# Side-chain requirements of a minibinder against a PilZ domain protein

The starting design was a helical minibinder of 92 residues, modelled with its fifth helix lying across a group of strands and neighbouring loops on a PilZ domain-containing protein from an Acidobacteriota bacterium. All structures and changes in binding described here were computed, not measured in the lab.

Target sequence: MTAPAPKRSSRSRRRFPRYQLDIRIVVHVFRAGVNSTVWGRSTVIGQEGIGGTLTGDLEVGEVVGLEFTLPLSRQPTKLRAIVRYKNGFQYGLEFLAMDAMQREAIRRACGILPLSS

Starting binder sequence: QKEIIEEILREFLEAFFKFLQRNRDQWQKLSKKLRKKVKKFAKKFLREFKKNGYKNFKKFVKKVRKVKNPLARQILELFLIFFEEYLDRLKQ

Backbone model:
Amino acid sequence: MTAPAPKRSSRSRRRFPRYQLDIRIVVHVFRAGVNSTVWGRSTVIGQEGIGGTLTGDLEVGEVVGLEFTLPLSRQPTKLRAIVRYKNGFQYGLEFLAMDAMQREAIRRACGILPLSS
Amino acid sequence: QKEIIEEILREFLEAFFKFLQRNRDQWQKLSKKLRKKVKKFAKKFLREFKKNGYKNFKKFVKKVRKVKNPLARQILELFLIFFEEYLDRLKQ
Repeated sequence: MTAPAPKRSSRSRRRFPRYQLDIRIVVHVFRAGVNSTVWGRSTVIGQEGIGGTLTGDLEVGEVVGLEFTLPLSRQPTKLRAIVRYKNGFQYGLEFLAMDAMQREAIRRACGILPLSS
Repeated sequence: QKEIIEEILREFLEAFFKFLQRNRDQWQKLSKKLRKKVKKFAKKFLREFKKNGYKNFKKFVKKVRKVKNPLARQILELFLIFFEEYLDRLKQ
């Protein structure tokens, strides 16, 4: 029988590693009938999400459109994401409803990126 | 060409300062000393860009990543993000 409780970060359990990625990202926000665009740059990416610094003010739990072009891809990846955390202007976004091509594009990019510490 | 660059830089600066105004609660969390350092970085970056274009842009990005205070670092990252978005018009 192994020790049951994780000692460290049980709050946010990652199912996938995070990798260092510095790319431009665009966030599409639709709020109260208004479309707006938030710009940003990523700092990390994993199979289930992306973290970055954003020019806008998003709320935890908000569902947004997300657009970025991964290494090894010629086309932008466009998908929906939910805001999972916010600290100052730093955000963590979890990908929603990815299709198989999007998952594969992320997996391929992660395969060539340095692991985040 | 010069006039277009100066106009875009003016628009960029206006947009960035409006962003800081909308986020003055975050800006005011920085000490006066840190706010001065952020402003000094911005001025140095703009002088360098006007003189040498994008030659040293990646060097400035690397400098921003070494800033220890997390909020100051984020604000400088945003400065560079705004800059890139506004100056993309020159890269067409």

At one end of the interface, binder F19, N23, Q26, L71, Q74, I75 and L78 gathered around F89, a loop residue of the target. The middle of helix 5 covered target W39, G40, R41 and T53 to T55. Further along, binder E84 paired with target R41, and E85 and D88 with target R24, while R65 on helix 4 paired with target D22. Each trial altered the binder and was compared with the best design so far, called the incumbent.

## Helix 5 and the surrounding charge pairs

The first trial, L78M, replaced a leucine that rested against target T53, L54, T55 and F89. The change seemed to diminish predicted affinity, and the variant could not be placed on the target with confidence. Methionine is also hydrophobic, but its longer, more flexible chain may have fitted this site poorly.

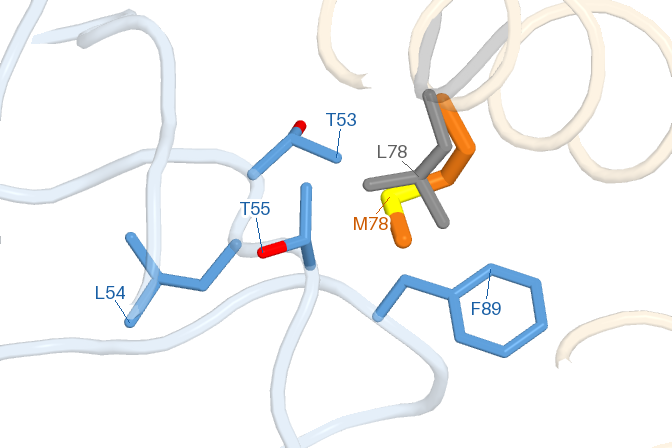
L78M beside target T53, L54, T55 and F89, with the old side chain in gray, the new one in orange and target residues in blue. Throughout, dashed lines are the polar contacts of just the one model drawn; the text counts only contacts that most of the models share.

I81V shortened a side chain lying over target W39, G40 and R41. When binding was modelled, the result was rough parity with the incumbent, and the change was not kept. Valine lost W39 but retained G40 and R41, suggesting that the extra methyl group of isoleucine added little.

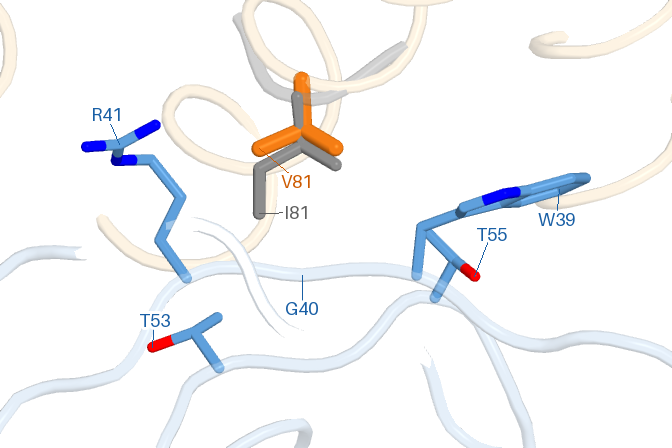
I81V with target W39, G40, R41, T53 and T55.

Q74S removed a glutamine that touched target T53 and F89 and hydrogen-bonded to the backbone of N87 and F89. The predicted outlook for binding was negative. Serine still touched F89 and bonded to target Q90, as did binder E77, while E77 and I81 gained packing against T53. These contacts apparently did not replace the backbone bonds, for which serine was probably too short.

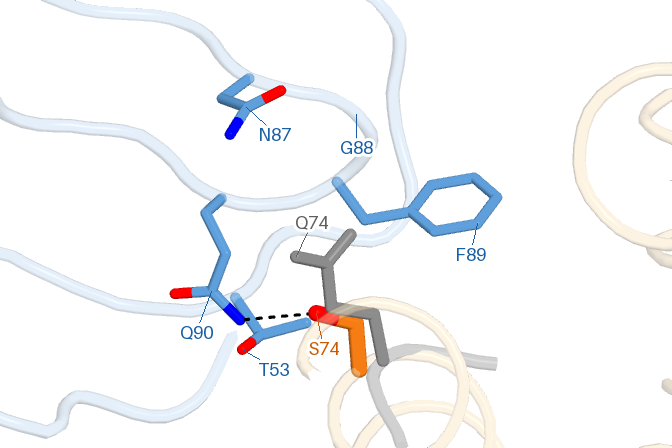
Q74S with target T53 and the stretch from N87 to Q90.

D88E lengthened an aspartate that formed a salt bridge with target R24. Binding was expected to hold, and the incumbent stayed. Glutamate made no persistent contact, so this peripheral bridge was probably dispensable.

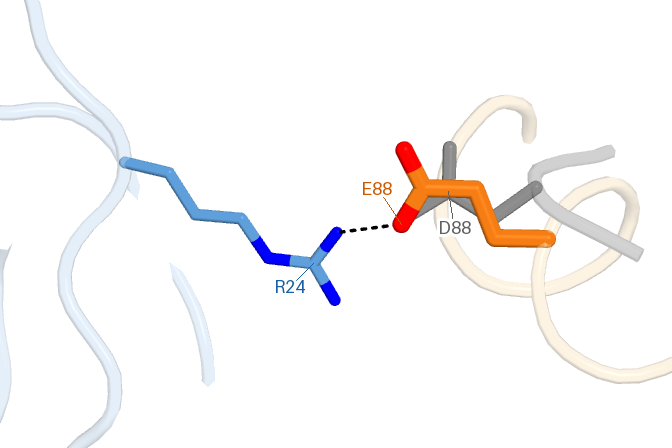
D88E with target R24.

R65H+Q74T+E85V altered the salt bridge to target D22, the glutamine bonded to the N87 and F89 backbone, and a glutamate touching target R24 and W39. The computed verdict was strongly unfavorable, with no reliable bound arrangement. Shortening Q74 again may have contributed, but the three effects could not be separated.

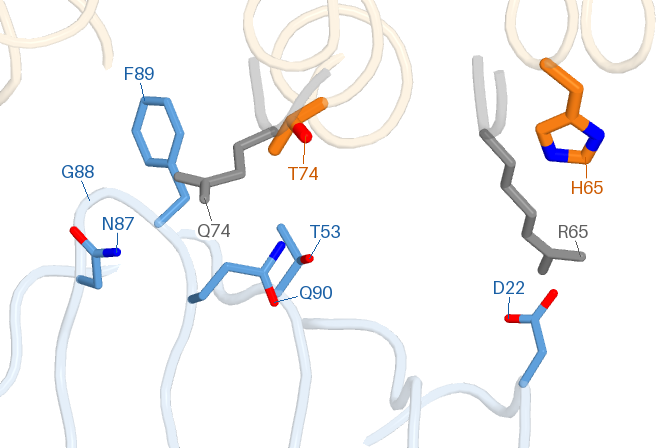
Q74T and R65H with target D22, T53 and N87 to Q90.

E84D shortened the acid paired with target R41. It had no appreciable effect on predicted binding and was not adopted. Aspartate made no lasting contact, which suggested that this bridge mattered little in the starting design.

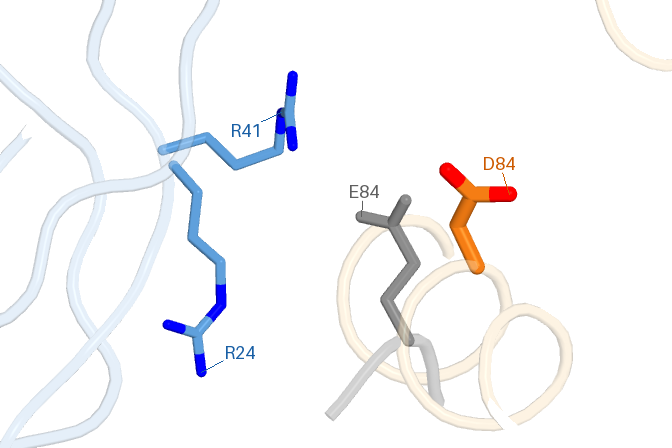
E84D with target R24 and R41.

## Helix 4 and the central strands

V61I enlarged a helix 4 residue that had no regular contact with the target. It appeared to enhance predicted affinity greatly, and the variant became the incumbent. Isoleucine reached target R41, binder R65 gained a hydrogen bond to the backbone of target S42, and E77 packed against target T53. The added methyl group probably helped helix 4 settle against the strands, even though binder K58 now lay near the like-charged R41.

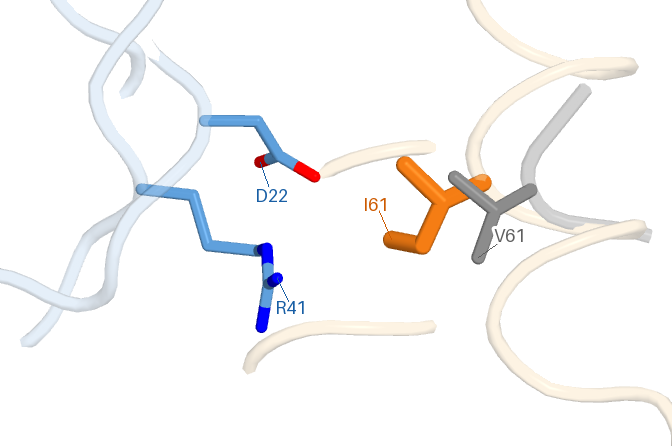
V61I with target D22 and R41.

P70D+L78I+E85V changed a proline with no steady target contact, the leucine on target T53, L54, T55 and F89, and the glutamate on target R24 and W39. Modelled binding showed a gain over the incumbent, and all three changes were carried forward. D70 stayed clear of the target, I78 kept the leucine's partners, and V85 kept W39 while giving up the salt bridge. A nonpolar neighbour may suit the tryptophan ring, but no single change could be credited.

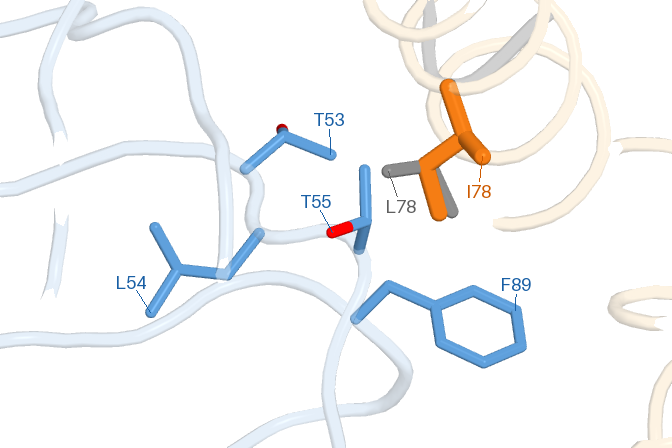
L78I with target T53, L54, T55 and F89.

I81L moved the branch point of a side chain that by then touched target W39, G40, R41, T53 and T55. The predicted outlook was strongly negative. Leucine lost R41 and T53. Binder F19 gained target T55, but I61 left R41, and K58 moved away from R41 and its salt-bridge partner, target D22. Since valine had been tolerated, branching close to the backbone seemed more important here than size.

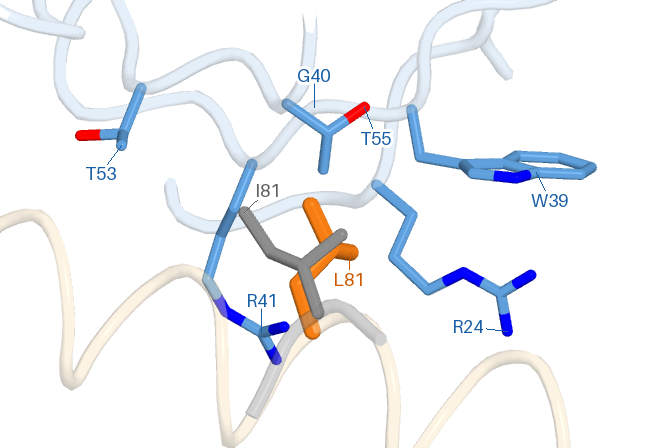
I81L with target R24, W39, G40, R41, T53 and T55.

F19Y+L71A+E84N altered two hydrophobic residues against target F89 and a glutamate that now bridged both target R24 and R41. Binding was expected to fall sharply, and no dependable pose emerged. A hydroxyl and a smaller side chain may have disturbed the pocket around F89, although the lost charge could also have been responsible.

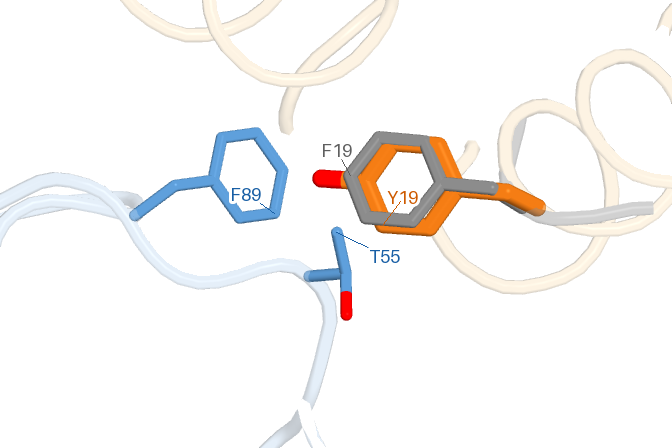
F19Y with target T55 and F89, the variant laid onto the earlier design's pose.

E77M replaced a glutamate that lay against target T53 and hydrogen-bonded to it. The computed verdict was favorable, and this variant became the incumbent. Methionine gave up the hydrogen bond but packed against both T53 and R41. Arginine has a hydrocarbon stem beneath its charged tip, and covering it with a flexible nonpolar chain was plausibly worth more than the polar contact.

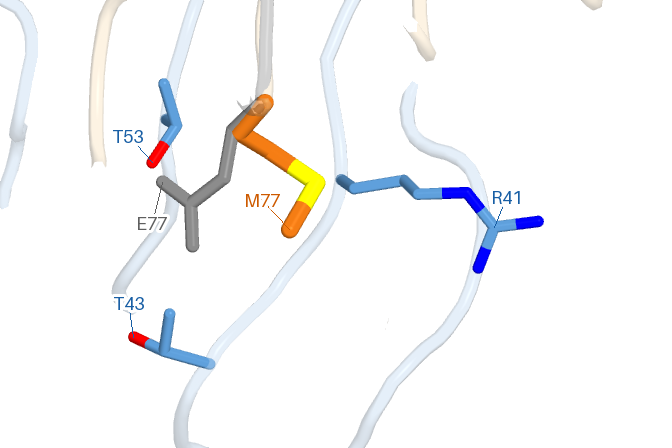
E77M with target R41, T43 and T53.

## The length of helix 5 and its flanking helices

K18E+E84D+V85P changed a lysine with no persistent target contact, the glutamate bridging target R24 and R41, and the valine on target W39. The combination greatly weakened predicted binding. E18 remained out of contact, D84 touched R24 but bridged only R41, and P85 still met W39. These modest differences hardly explained the loss. Because E84D alone had been neutral in an earlier design, distortion of helix 5 by proline was a plausible, though unproven, cause.

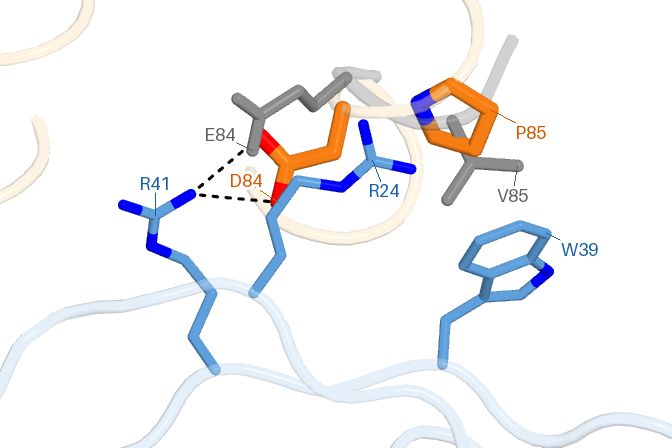
E84D and V85P with target R24, W39 and R41.

I61W+Q74Y+I81N replaced the isoleucine on target R41, the glutamine bonded to the target's N87 and F89 backbone, and the isoleucine on target W39, G40, R41 and T55. Predicted affinity seemed to drop steeply, and the binder had no well-defined placement. Two bulky rings and a polar group in a packed site offered several possible causes, none tested alone.

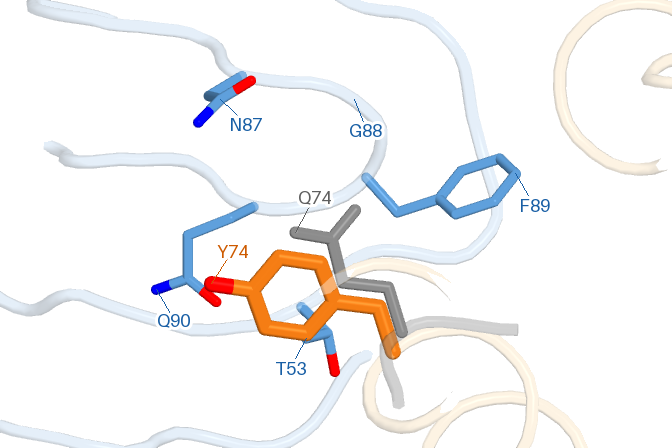
Q74Y with target T53 and N87 to Q90.

I78P altered the residue seated on target T53, L54, T55 and F89. Modelling showed a large loss of binding relative to the incumbent. Proline retained only T53, while binder L71 lost target F89 and M77 lost target R41. Proline cannot donate a backbone hydrogen bond, so it probably disturbed the helix as well as leaving the site underfilled.

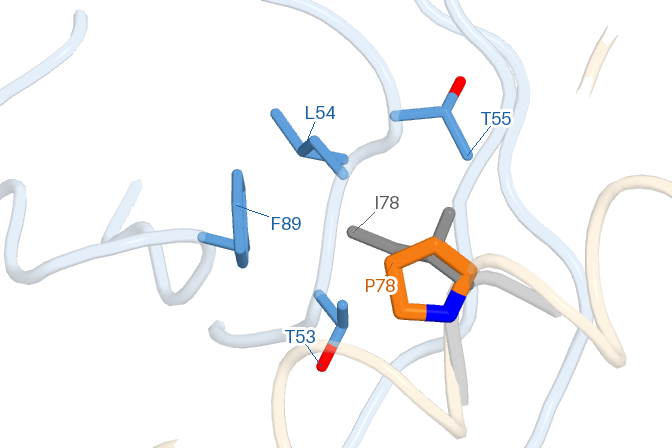
I78P with target T53, L54, T55 and F89.

F19L+R65K+E84M changed the phenylalanine on target T55 and F89, the arginine engaging target D22 and the S42 backbone, and the glutamate between target R24 and R41. The predicted outlook was markedly negative. L19 kept its partners and K65 kept D22, but the S42 bond disappeared and M84 only grazed R24. Binder I61 and M77 both left R41, and Q74 lost its bond to target N87 while gaining T53. Binder R22 and N23 formed new contacts with target D57. Together these shifts suggested that the binder had slipped away from R41, though which change moved it was unclear.

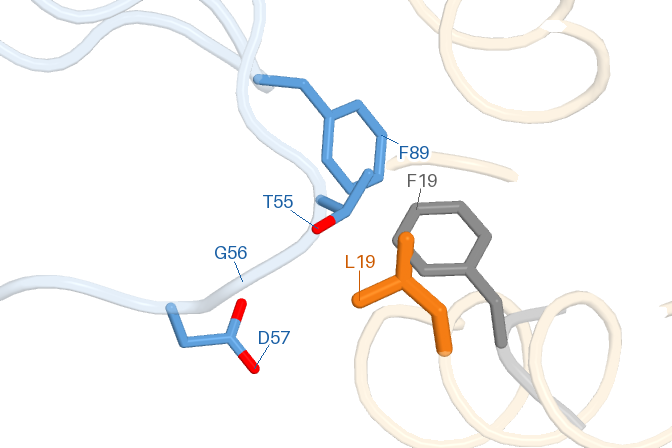
F19L with target T55, G56, D57 and F89.

Q21K+I78V+V85E altered a glutamine without steady target contact, the isoleucine on target T53, L54, T55 and F89, and the valine on target W39. Binding was expected to remain about level, and the incumbent was retained. K21 made no regular contact, V78 touched only T55, and E85 restored the bridge to target R24 while keeping W39. The bridge may have offset the lost packing, or both differences may have been minor.

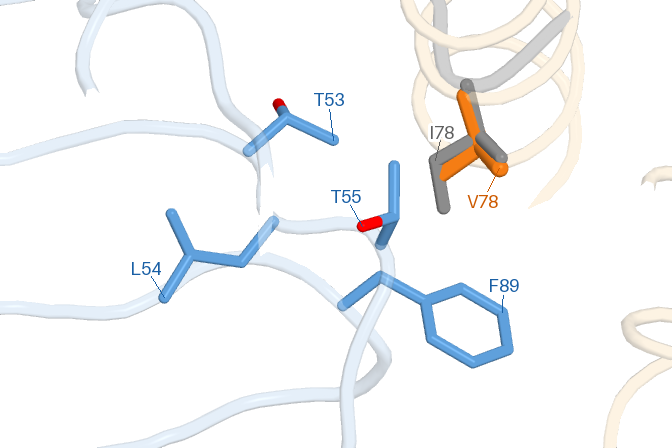
I78V with target T53, L54, T55 and F89.

Q26E+I61R+D88S changed residues that contacted target F89, R41 and R24, respectively. The computed verdict was unfavorable. E26 stayed on F89, S88 lost R24, and Q74 gained target T53 but lost its bond to N87. R61 bridged to target D22 and still touched R41, bringing two positive charges together. That repulsion may have contributed, although the trial did not isolate it.

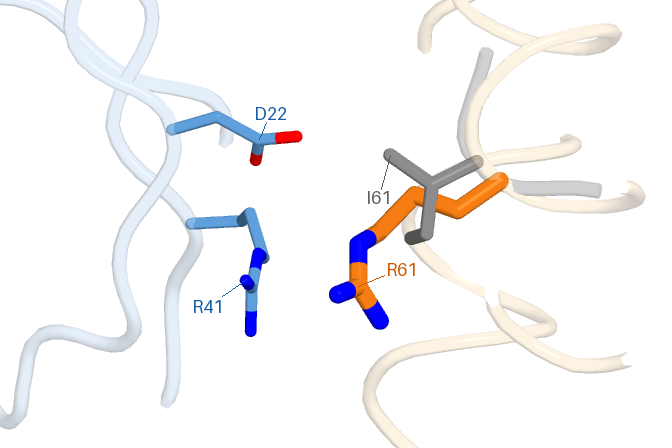
I61R with target D22 and R41.

## What the target wants from a binder

The best design was V61I+P70D+E77M+L78I+E85V. It had a confidently modelled interface and was predicted to bind far better than the start.

Final binder sequence: QKEIIEEILREFLEAFFKFLQRNRDQWQKLSKKLRKKVKKFAKKFLREFKKNGYKNFKKFIKKVRKVKNDLARQILMIFLIFFEVYLDRLKQ

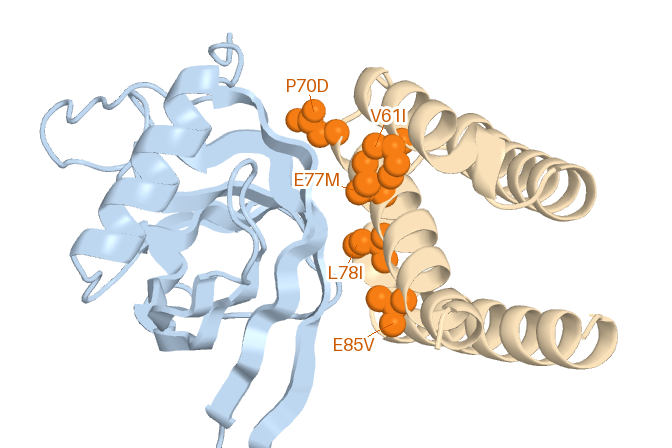
The final complex, with the target in pale blue, the binder in pale orange and side chains that differ from the start as orange spheres.

The predictions favor nonpolar packing around target R41. The clearest evidence came from isoleucine at binder position 61 and methionine at 77, each beneficial as a single change. Position 81 suited isoleucine or valine, which branch near the backbone, but not leucine. Position 78 accommodated a branched aliphatic residue over target T53 to T55 and F89, whereas methionine and proline fared poorly.

Around target F89, the predictions favor keeping glutamine at binder position 74 to reach the loop backbone. The hydrophobic F19 and L71, and R65 with its bonds to target D22 and S42, also seem worth preserving, although they were changed only in combinations.

The acidic edge was more forgiving. Single changes that broke the salt bridges at 84 or 88 left predicted binding intact in the starting design, and either valine or glutamate could sit at 85 against target W39. Removing the charge at 84, or placing a bulky or positive residue at 61, occurred only in losing combinations and warrants caution. The predictions also argue against proline in the middle of helix 5, and against changes that draw the binder away from target R41.